# A nanobody against a DUF3006 domain-containing protein

The surface that the nanobody covered on its target, a DUF3006 domain-containing protein, consisted mostly of β-strands, with adjoining loops and a short stretch of helix. It mixed nonpolar side chains with charged ones and left some backbone available for hydrogen bonding. All structures and outcomes described here were computed, and none was tested experimentally.

Target sequence: MKSYMTIDRIEGKFAICELEFISTEQSAEVDYWERDTEMIDVPTAMLKDPEQGDVFMVEHEKETLYRIYGKDNEEKRRRIEALKAIMG

Starting nanobody sequence: EVQLVESGGGLVQAGGSLRLSCAASGFTLSDYWTTWYRQAPGKEREWVAAISRSGRLVYADSVKGRFTISRDNSKNTVYLQMNSLKPEDTAVYYCNVLAGPGAETDDEYWGQGTQVTVSS

The two are predicted to dock like this:
Amino acid sequence: MKSYMTIDRIEGKFAICELEFISTEQSAEVDYWERDTEMIDVPTAMLKDPEQGDVFMVEHEKETLYRIYGKDNEEKRRRIEALKAIMG
Amino acid sequence: EVQLVESGGGLVQAGGSLRLSCAASGFTLSDYWTTWYRQAPGKEREWVAAISRSGRLVYADSVKGRFTISRDNSKNTVYLQMNSLKPEDTAVYYCNVLAGPGAETDDEYWGQGTQVTVSS
Repeated sequence: MKSYMTIDRIEGKFAICELEFISTEQSAEVDYWERDTEMIDVPTAMLKDPEQGDVFMVEHEKETLYRIYGKDNEEKRRRIEALKAIMG
Repeated sequence: EVQLVESGGGLVQAGGSLRLSCAASGFTLSDYWTTWYRQAPGKEREWVAAISRSGRLVYADSVKGRFTISRDNSKNTVYLQMNSLKPEDTAVYYCNVLAGPGAETDDEYWGQGTQVTVSS
């Protein structure tokens, strides 16, 4: 499935990522805090300029990544705005 | 002591297959991320496939469905099965190992590479 993967933090040569188990098409119907996720490590060499908070689109089955797309800055912006709305 | 030795490269016609091996000595491969990289003449080295310490797989878009990475822990060896080869797969293929997060060292090792040439 195609899903979002967000970078929680960078540790040395690895990005510690939160991999979502809901498709990008279904993600608008489920709040970010209710999504099923798993933490995985991904070498930073496989990501373009990864930073904490970045959102990547990936293709996966379970925890196996079959494809890593580039950053999705529009989705990152949407998530930041959604978080601000619930903190307000 | 610590060595990575790639083998299995060669000349093959387009549509053909090759199986690369990365044999490790001096350390246990399953404690490391193992990544196959390739470098074509005049291009930068790029990753193509990787296997994590726990066996999680990652593939580059350009090789998905054609290449398969696997690990045989009893032989301390990682393999890259390359099917449906294309001329654009022509490159020197390198094996890389990288210590995972939380390791006390940032150990990284490279093999010397094995040439793959795909003729049209």

Residues are numbered sequentially along each chain, without an antibody numbering scheme. In the starting model, all three of the nanobody's complementarity-determining regions (CDRs) met the target. W33 in CDR1 lay against target F14, D41, V42, P43 and M46. In CDR2, L57 and Y59 formed backbone hydrogen bonds with target L65, while R56 paired with target D41. CDR3 placed L98 and P101 against target F14, and E108 beside target K13. From the framework, W47 touched target M46, and D61 and K64 formed salt bridges with target R67 and E59, respectively.

Each trial was made on the best design so far, called the baseline, and compared with it.

## The three CDRs and the surface around target F14

Trial 1 combined W33F in CDR1, V58I in CDR2, and A103S and E108D in CDR3, and the set was predicted to be beneficial. F33 stayed against target F14 and P43 but gave up tryptophan's other contacts, including a hydrogen bond to D41 that a phenyl ring cannot donate. I58 retained target M46 and L65 and lost I68. D108 preserved the salt bridge to target K13, and position 103 had no stable contact in either form. Binder R56 also lost its salt bridge to target D41. These losses did not explain the gain, and no single mutation could be credited. All four entered the baseline.

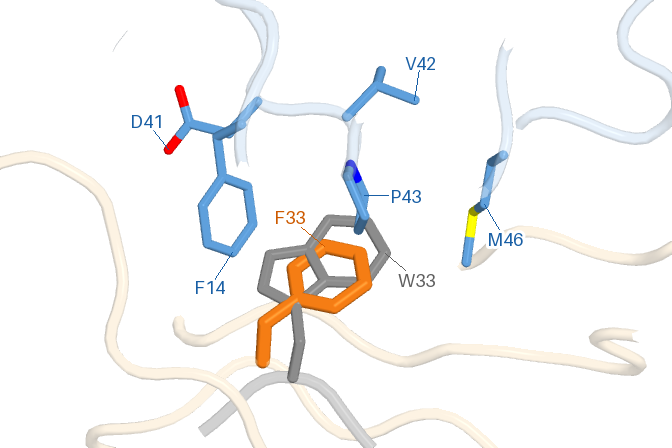
W33F is shown with the old side chain in gray, the new one in orange, and target F14, D41, V42, P43 and M46 in blue. Only one of the repeated predictions is pictured each time, with dashes for its possible hydrogen bonds; the discussion ignores those that don't recur across predictions.

Trial 2 made F33N in CDR1, with a strongly negative predicted effect. Phenylalanine had rested on target F14 and P43, whereas the asparagine variant could not be placed reliably on the target. A small polar amide was probably a poor substitute for an aromatic ring against these nonpolar residues.

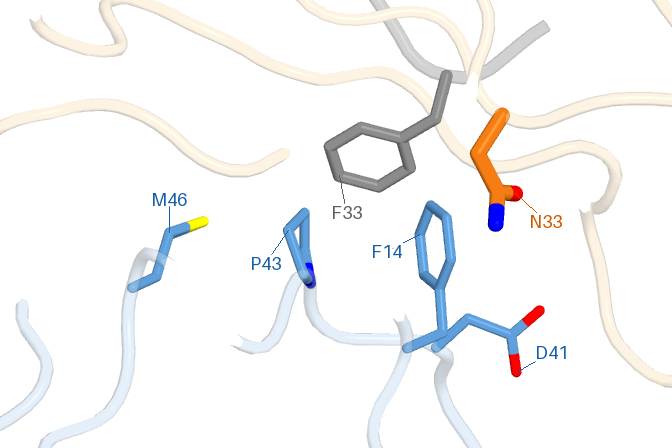
F33N is shown with target F14, D41, P43 and M46.

## CDR2 and the target segment from E38 to M46

In trial 3, R56K in CDR2 made the modelled interaction much stronger. Like arginine, lysine lay against target I40 and E63, but it added a salt bridge to E38 and a hydrogen bond to the backbone of M39. Elsewhere, binder I58 gained contact with target V42, and binder L98 lost target K13. Since the charge was unchanged, the likely cause was geometry: lysine's compact ammonium group may have fitted where arginine's broad, flat guanidinium did not. K56 was carried forward.

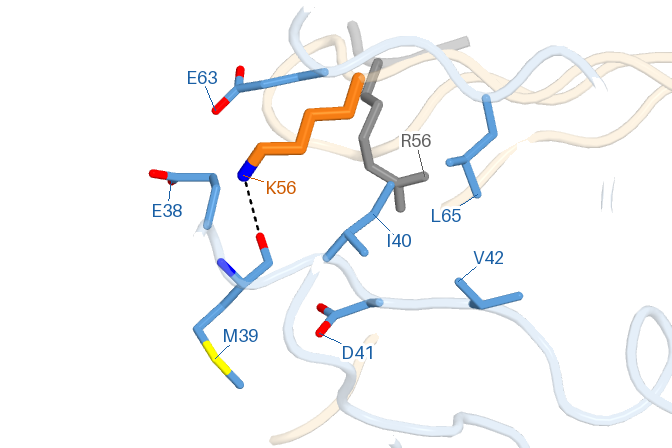
R56K is shown among target E38, M39, I40, D41, V42, E63 and L65.

Trial 4 introduced I58M, two residues along, and was predicted to be strongly deleterious. Methionine kept target M46 and L65 but lost V42. Binder W47 also parted from target I68, although binder D61 gained a backbone hydrogen bond with target Y66. Both side chains are hydrophobic, so the difference plausibly lay in shape, isoleucine being β-branched and methionine long and flexible. The baseline kept I58.

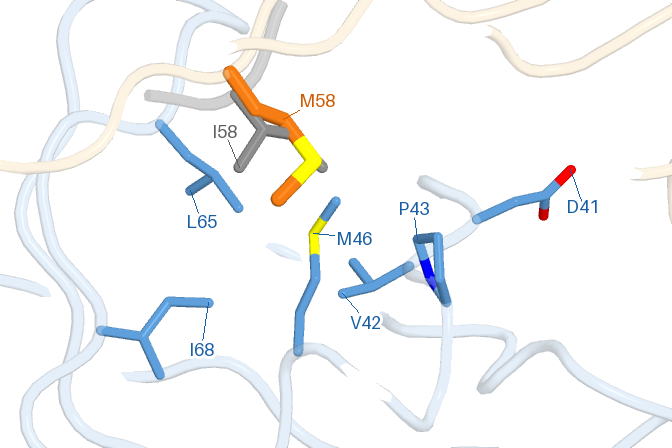
I58M is shown with target D41, V42, P43, M46, L65 and I68.

## CDR3 and the contacts along target T64 and L65

Trial 5, G102S in CDR3, was expected to hurt. Glycine and serine each only grazed target E11, so the contacts offered no explanation. Glycine allows backbone angles that are costly for other residues, and the loop may have relied on that freedom. The mutation was dropped.

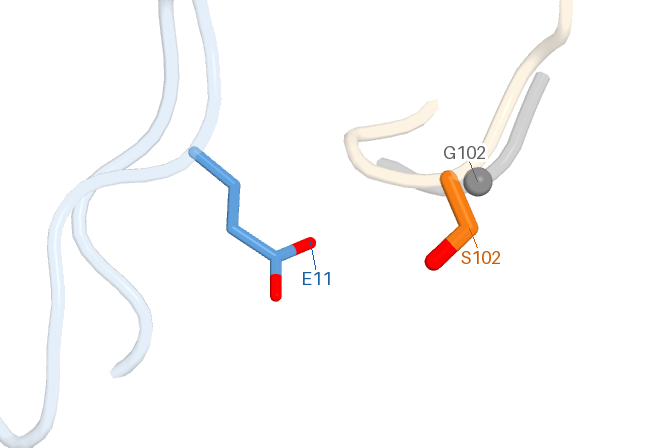
G102S is shown beside target E11.

Trial 6 brought together F33Y in CDR1, L57Q and I58W in CDR2, and P101Y in CDR3, giving what was expected to be a much weaker binder. In the baseline, F33 and P101 had shared target F14, L57 had touched target T64, and I58 had sat among target V42, M46 and L65. The variant had no dependable binding orientation. Crowding by tryptophan or loss of proline's rigidity could have contributed, but the four effects could not be separated, and the baseline stood.

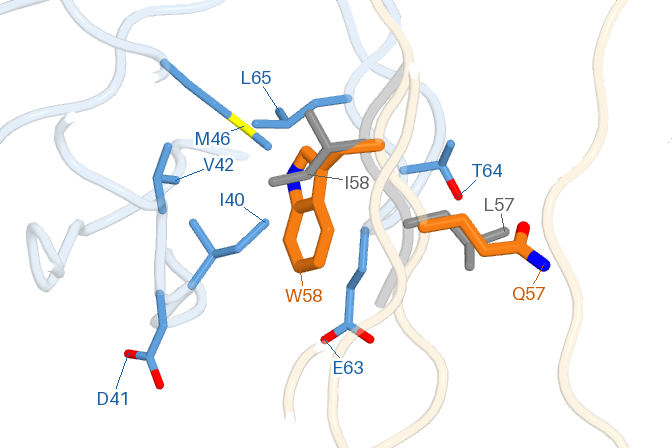
I58W and L57Q are shown with the variant laid onto the earlier design's pose, near target I40, D41, V42, M46, E63, T64 and L65.

Trial 7 tested L57T in CDR2, and the modelled interaction became much weaker. The backbone hydrogen bond to target L65 survived, while leucine's packing against target T64 gave way to a hydrogen bond with the same residue. Binder W47 again lost target I68. A polar group must shed water to form a hydrogen bond at an interface, so the new bond may have been worth less than the packing it replaced. L57 was retained.

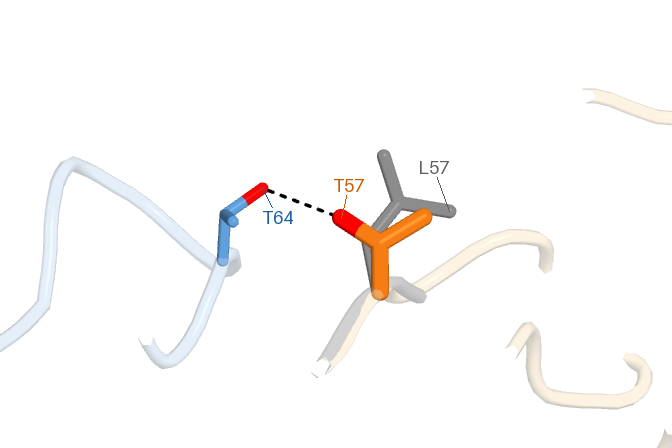
L57T is shown next to target T64.

## CDR1 and CDR2 around target D41

For trial 8, A50Y at the start of CDR2, the predicted effect was positive. Alanine had scarcely reached target M46. Tyrosine lay against both P43 and M46 and formed a hydrogen bond to the backbone of target D41. Its neighbors adjusted: binder F33 exchanged target P43 for D41, and binder I58 gained target I40. Binder W47 lost target I68, and binder R53 lost a salt bridge to target D41.

The tyrosine appeared to fill unused space, with a ring for the nonpolar surface and a hydroxyl for the backbone. The loss of the W47 contact here also suggested that this loss alone did not account for trials 4 and 7. Y50 joined the baseline.

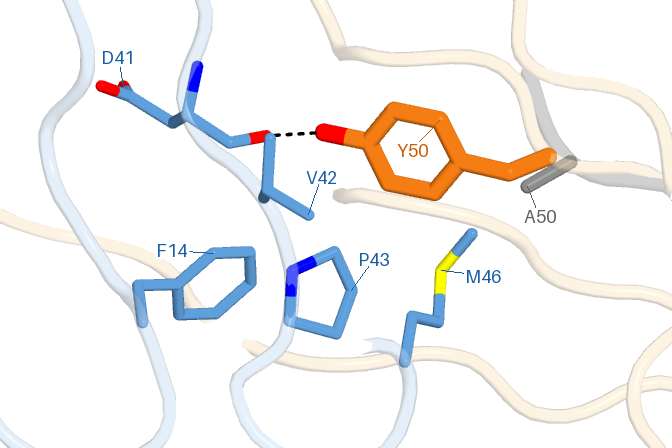
A50Y is shown with target F14, D41, V42, P43 and M46.

Trial 9 restored four starting residues through F33W, Y50A, K56R and I58V, and was predicted to be highly deleterious. W33 recovered its hydrogen bond to target D41, V58 regained target I68, and the salt bridge from binder R53 to target D41 returned. However, A50 no longer reached target P43 or the D41 backbone, and R56 lacked lysine's bonds to target E38 and M39. The outcome agreed with trials 3 and 8, though it did not isolate the roles of positions 33 and 58. None of the reversions was kept.

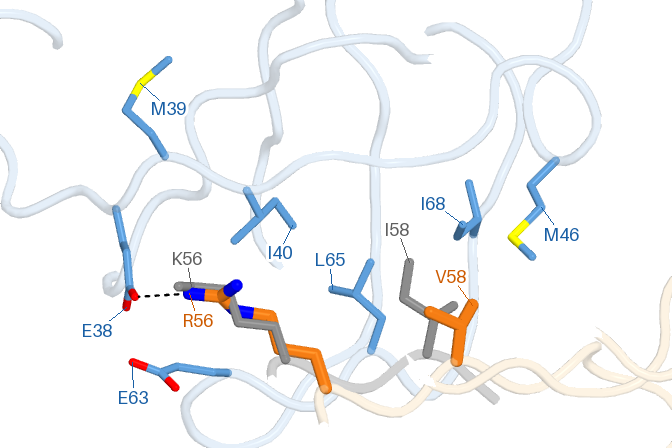
K56R and I58V are shown with target E38, M39, I40, M46, E63, L65 and I68.

Trial 10 paired F33Y in CDR1 with S54D, K56R and I58M in CDR2, a combination expected to hurt considerably. Y33 added a hydrogen bond to target D41, and position 54 remained without a lasting contact. R56 formed salt bridges with target E38 and E63 but lacked the bond to the M39 backbone, while M58 lost target I40. The added polar contacts apparently did not offset the costs, which earlier single mutations suggested lay at least partly at positions 56 and 58. The baseline was unchanged.

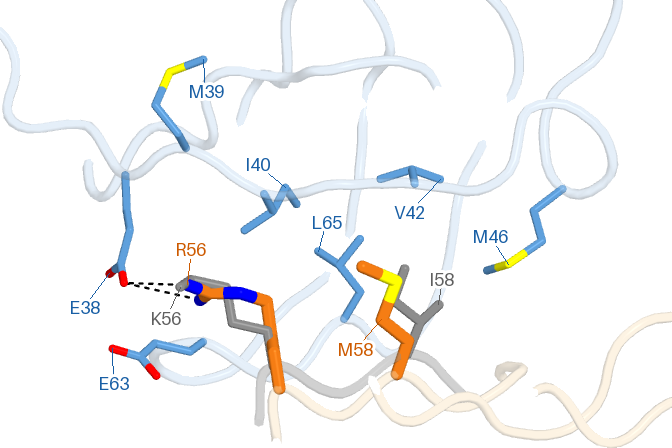
K56R and I58M are shown with target E38, M39, I40, V42, M46, E63 and L65.

## CDR2 beside target L65 and Y66

Trial 11 made Y59R at the end of CDR2, and its predicted effect was strongly negative. Tyrosine had lain against target T64 and Y66. Arginine kept the backbone bond to target L65 and the contact with Y66, to which it also formed a hydrogen bond, but it lost T64. A flexible charged chain probably covered this stretch of strand less well than a broad ring. Y59 stayed.

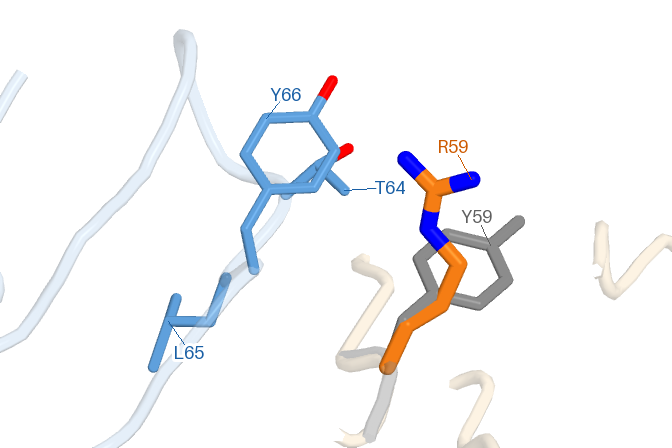
Y59R is shown alongside target T64, L65 and Y66.

With I58R, trial 12 gave a design expected to bind far more weakly. Isoleucine had nestled among target I40, V42, M46 and L65, and with arginine no trustworthy complex emerged. Those neighbors are all nonpolar, so the cost of burying a large charged group was a likely cause. The mutation was discarded.

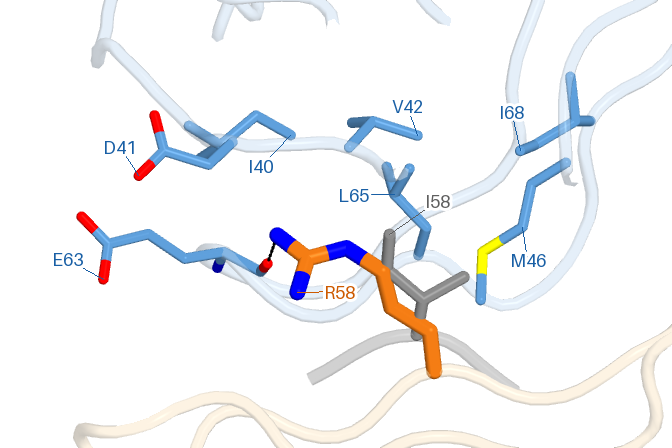
I58R is shown with target I40, D41, V42, M46, E63, L65 and I68.

Trial 13 repeated I58M, now in the presence of Y50, and the modelled interaction again became much weaker. This time methionine touched the same target residues as isoleucine, namely I40, V42, M46 and L65, so the identity of its partners did not explain the result. It may have fitted less snugly or lost more conformational freedom on binding. I58 remained in place.

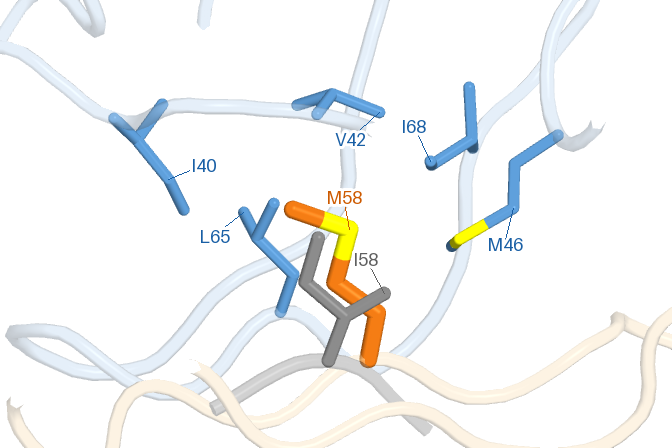
I58M is shown among target I40, V42, M46, L65 and I68.

Trial 14, Y59H, was predicted to be strongly deleterious. Histidine lost the side-chain packing against target T64 and Y66, and its backbone hydrogen bond went to Y66 instead of L65. Binder K64 also came close to target R67, bringing like charges together. The smaller, more polar ring seemed unable to preserve the alignment along the strand, and it was not adopted.

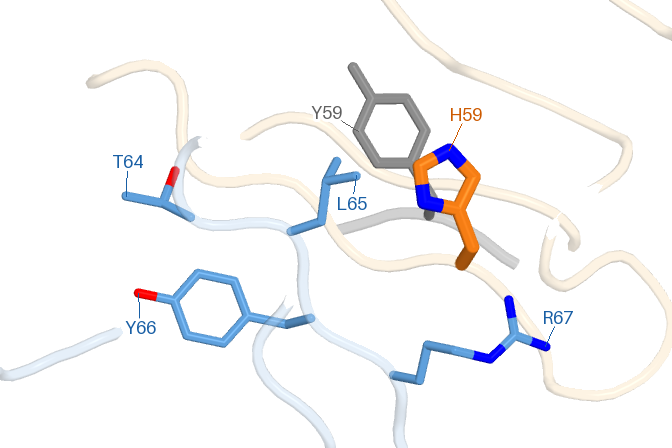
Y59H is shown with target T64, L65, Y66 and R67.

## CDR3 and CDR2 near target K13 and E38

Trial 15 placed D108L in CDR3 and was expected to hurt severely. Aspartate had formed a salt bridge with target K13, as glutamate had in the starting design. Leucine cannot make that pairing, and the variant's position on the target was uncertain. Loss of the negative charge was the simplest interpretation, although a change in loop shape was also possible. D108 was kept.

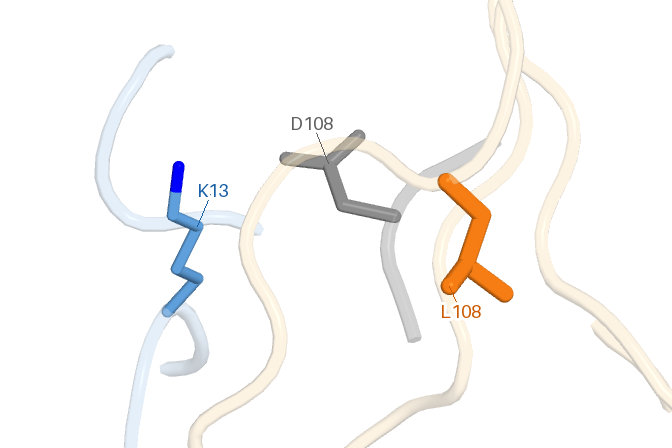
D108L is shown beside target K13.

Trial 16 made K56R alone in CDR2, and the modelled interaction got weaker. Arginine maintained contact with target E38, I40 and E63, including the E38 salt bridge, and binder W47 regained target I68. The hydrogen bond to the backbone of target M39 disappeared. Arginine had lacked that bond in the earlier designs too, suggesting that it was part of lysine's advantage. The baseline retained K56.

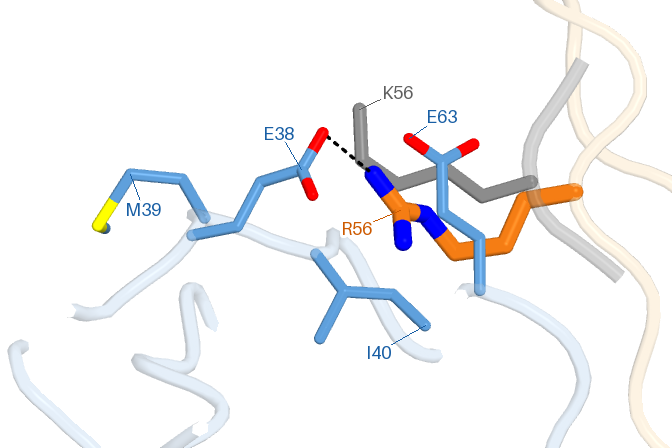
K56R is shown with target E38, M39, I40 and E63.

Trial 17 combined K56V and I58W in CDR2 with A99M and P101M in CDR3, and the predicted effect was large and negative. Beforehand, A99 had just brushed target F14, and P101 had rested on target F14, I16 and D41. No reliable arrangement was found for the variant. Valine could not reproduce lysine's polar bonds, and tryptophan may have overfilled the space around position 58, but no one mutation could be blamed. All four were set aside.

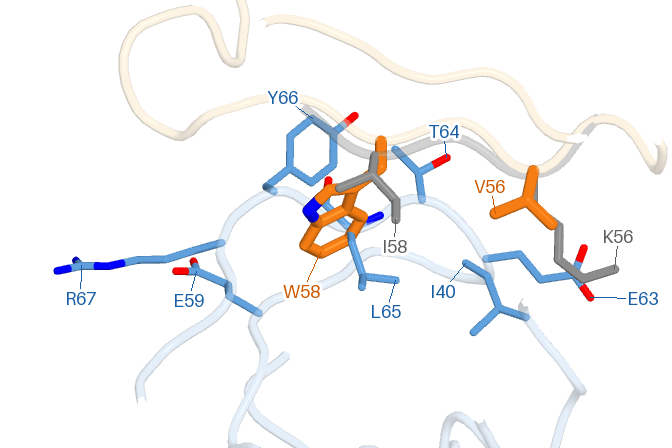
I58W and K56V are shown with the variant superimposed on the earlier design's pose, near target I40, E59 and E63 through R67.

## The whole interface

The best design overall was the one produced in trial 8, carrying W33F, A50Y, R56K, V58I, A103S and E108D. It was expected to be a much stronger binder than the starting nanobody, although its interface was predicted with only moderate confidence.

Final nanobody sequence: EVQLVESGGGLVQAGGSLRLSCAASGFTLSDYFTTWYRQAPGKEREWVAYISRSGKLIYADSVKGRFTISRDNSKNTVYLQMNSLKPEDTAVYYCNVLAGPGSETDDDYWGQGTQVTVSS

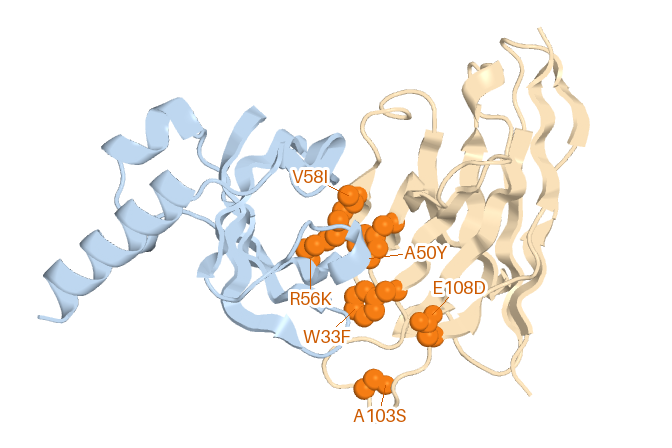
The final complex is shown with the target in pale blue, the binder in pale orange, and the side chains that differ from the start as orange spheres.

Against this target, the predictions favored an interface built around CDR2. They preferred tyrosine at binder position 50, covering target P43 and M46 and bonding to the D41 backbone, and lysine at 56, reaching target E38 and the M39 backbone. At 58 they favored a compact, branched hydrophobic residue, isoleucine, among target I40, V42, M46 and L65. On either side, binder L57 and Y59 combined side-chain packing along the target strand with backbone bonds to L65.

Outside CDR2, the predictions favored an aromatic ring at binder position 33 against target F14, glycine at 102, and an acidic residue at 108 facing target K13. The individual merits of the four mutations in trial 1 remained unresolved.

The changes to avoid, on these predictions, were methionine or arginine at 58, small polar replacements at 33 or 57, arginine or histidine at 59, arginine at 56, and removal of the charge at 108. Tryptophan at 58 was also suspect, though it was tested only in combinations. In general, the models favored a new hydrogen bond when it came with preserved or added packing, as at 50 and 56, and disfavored one gained at the expense of packing, as at 57 and 59.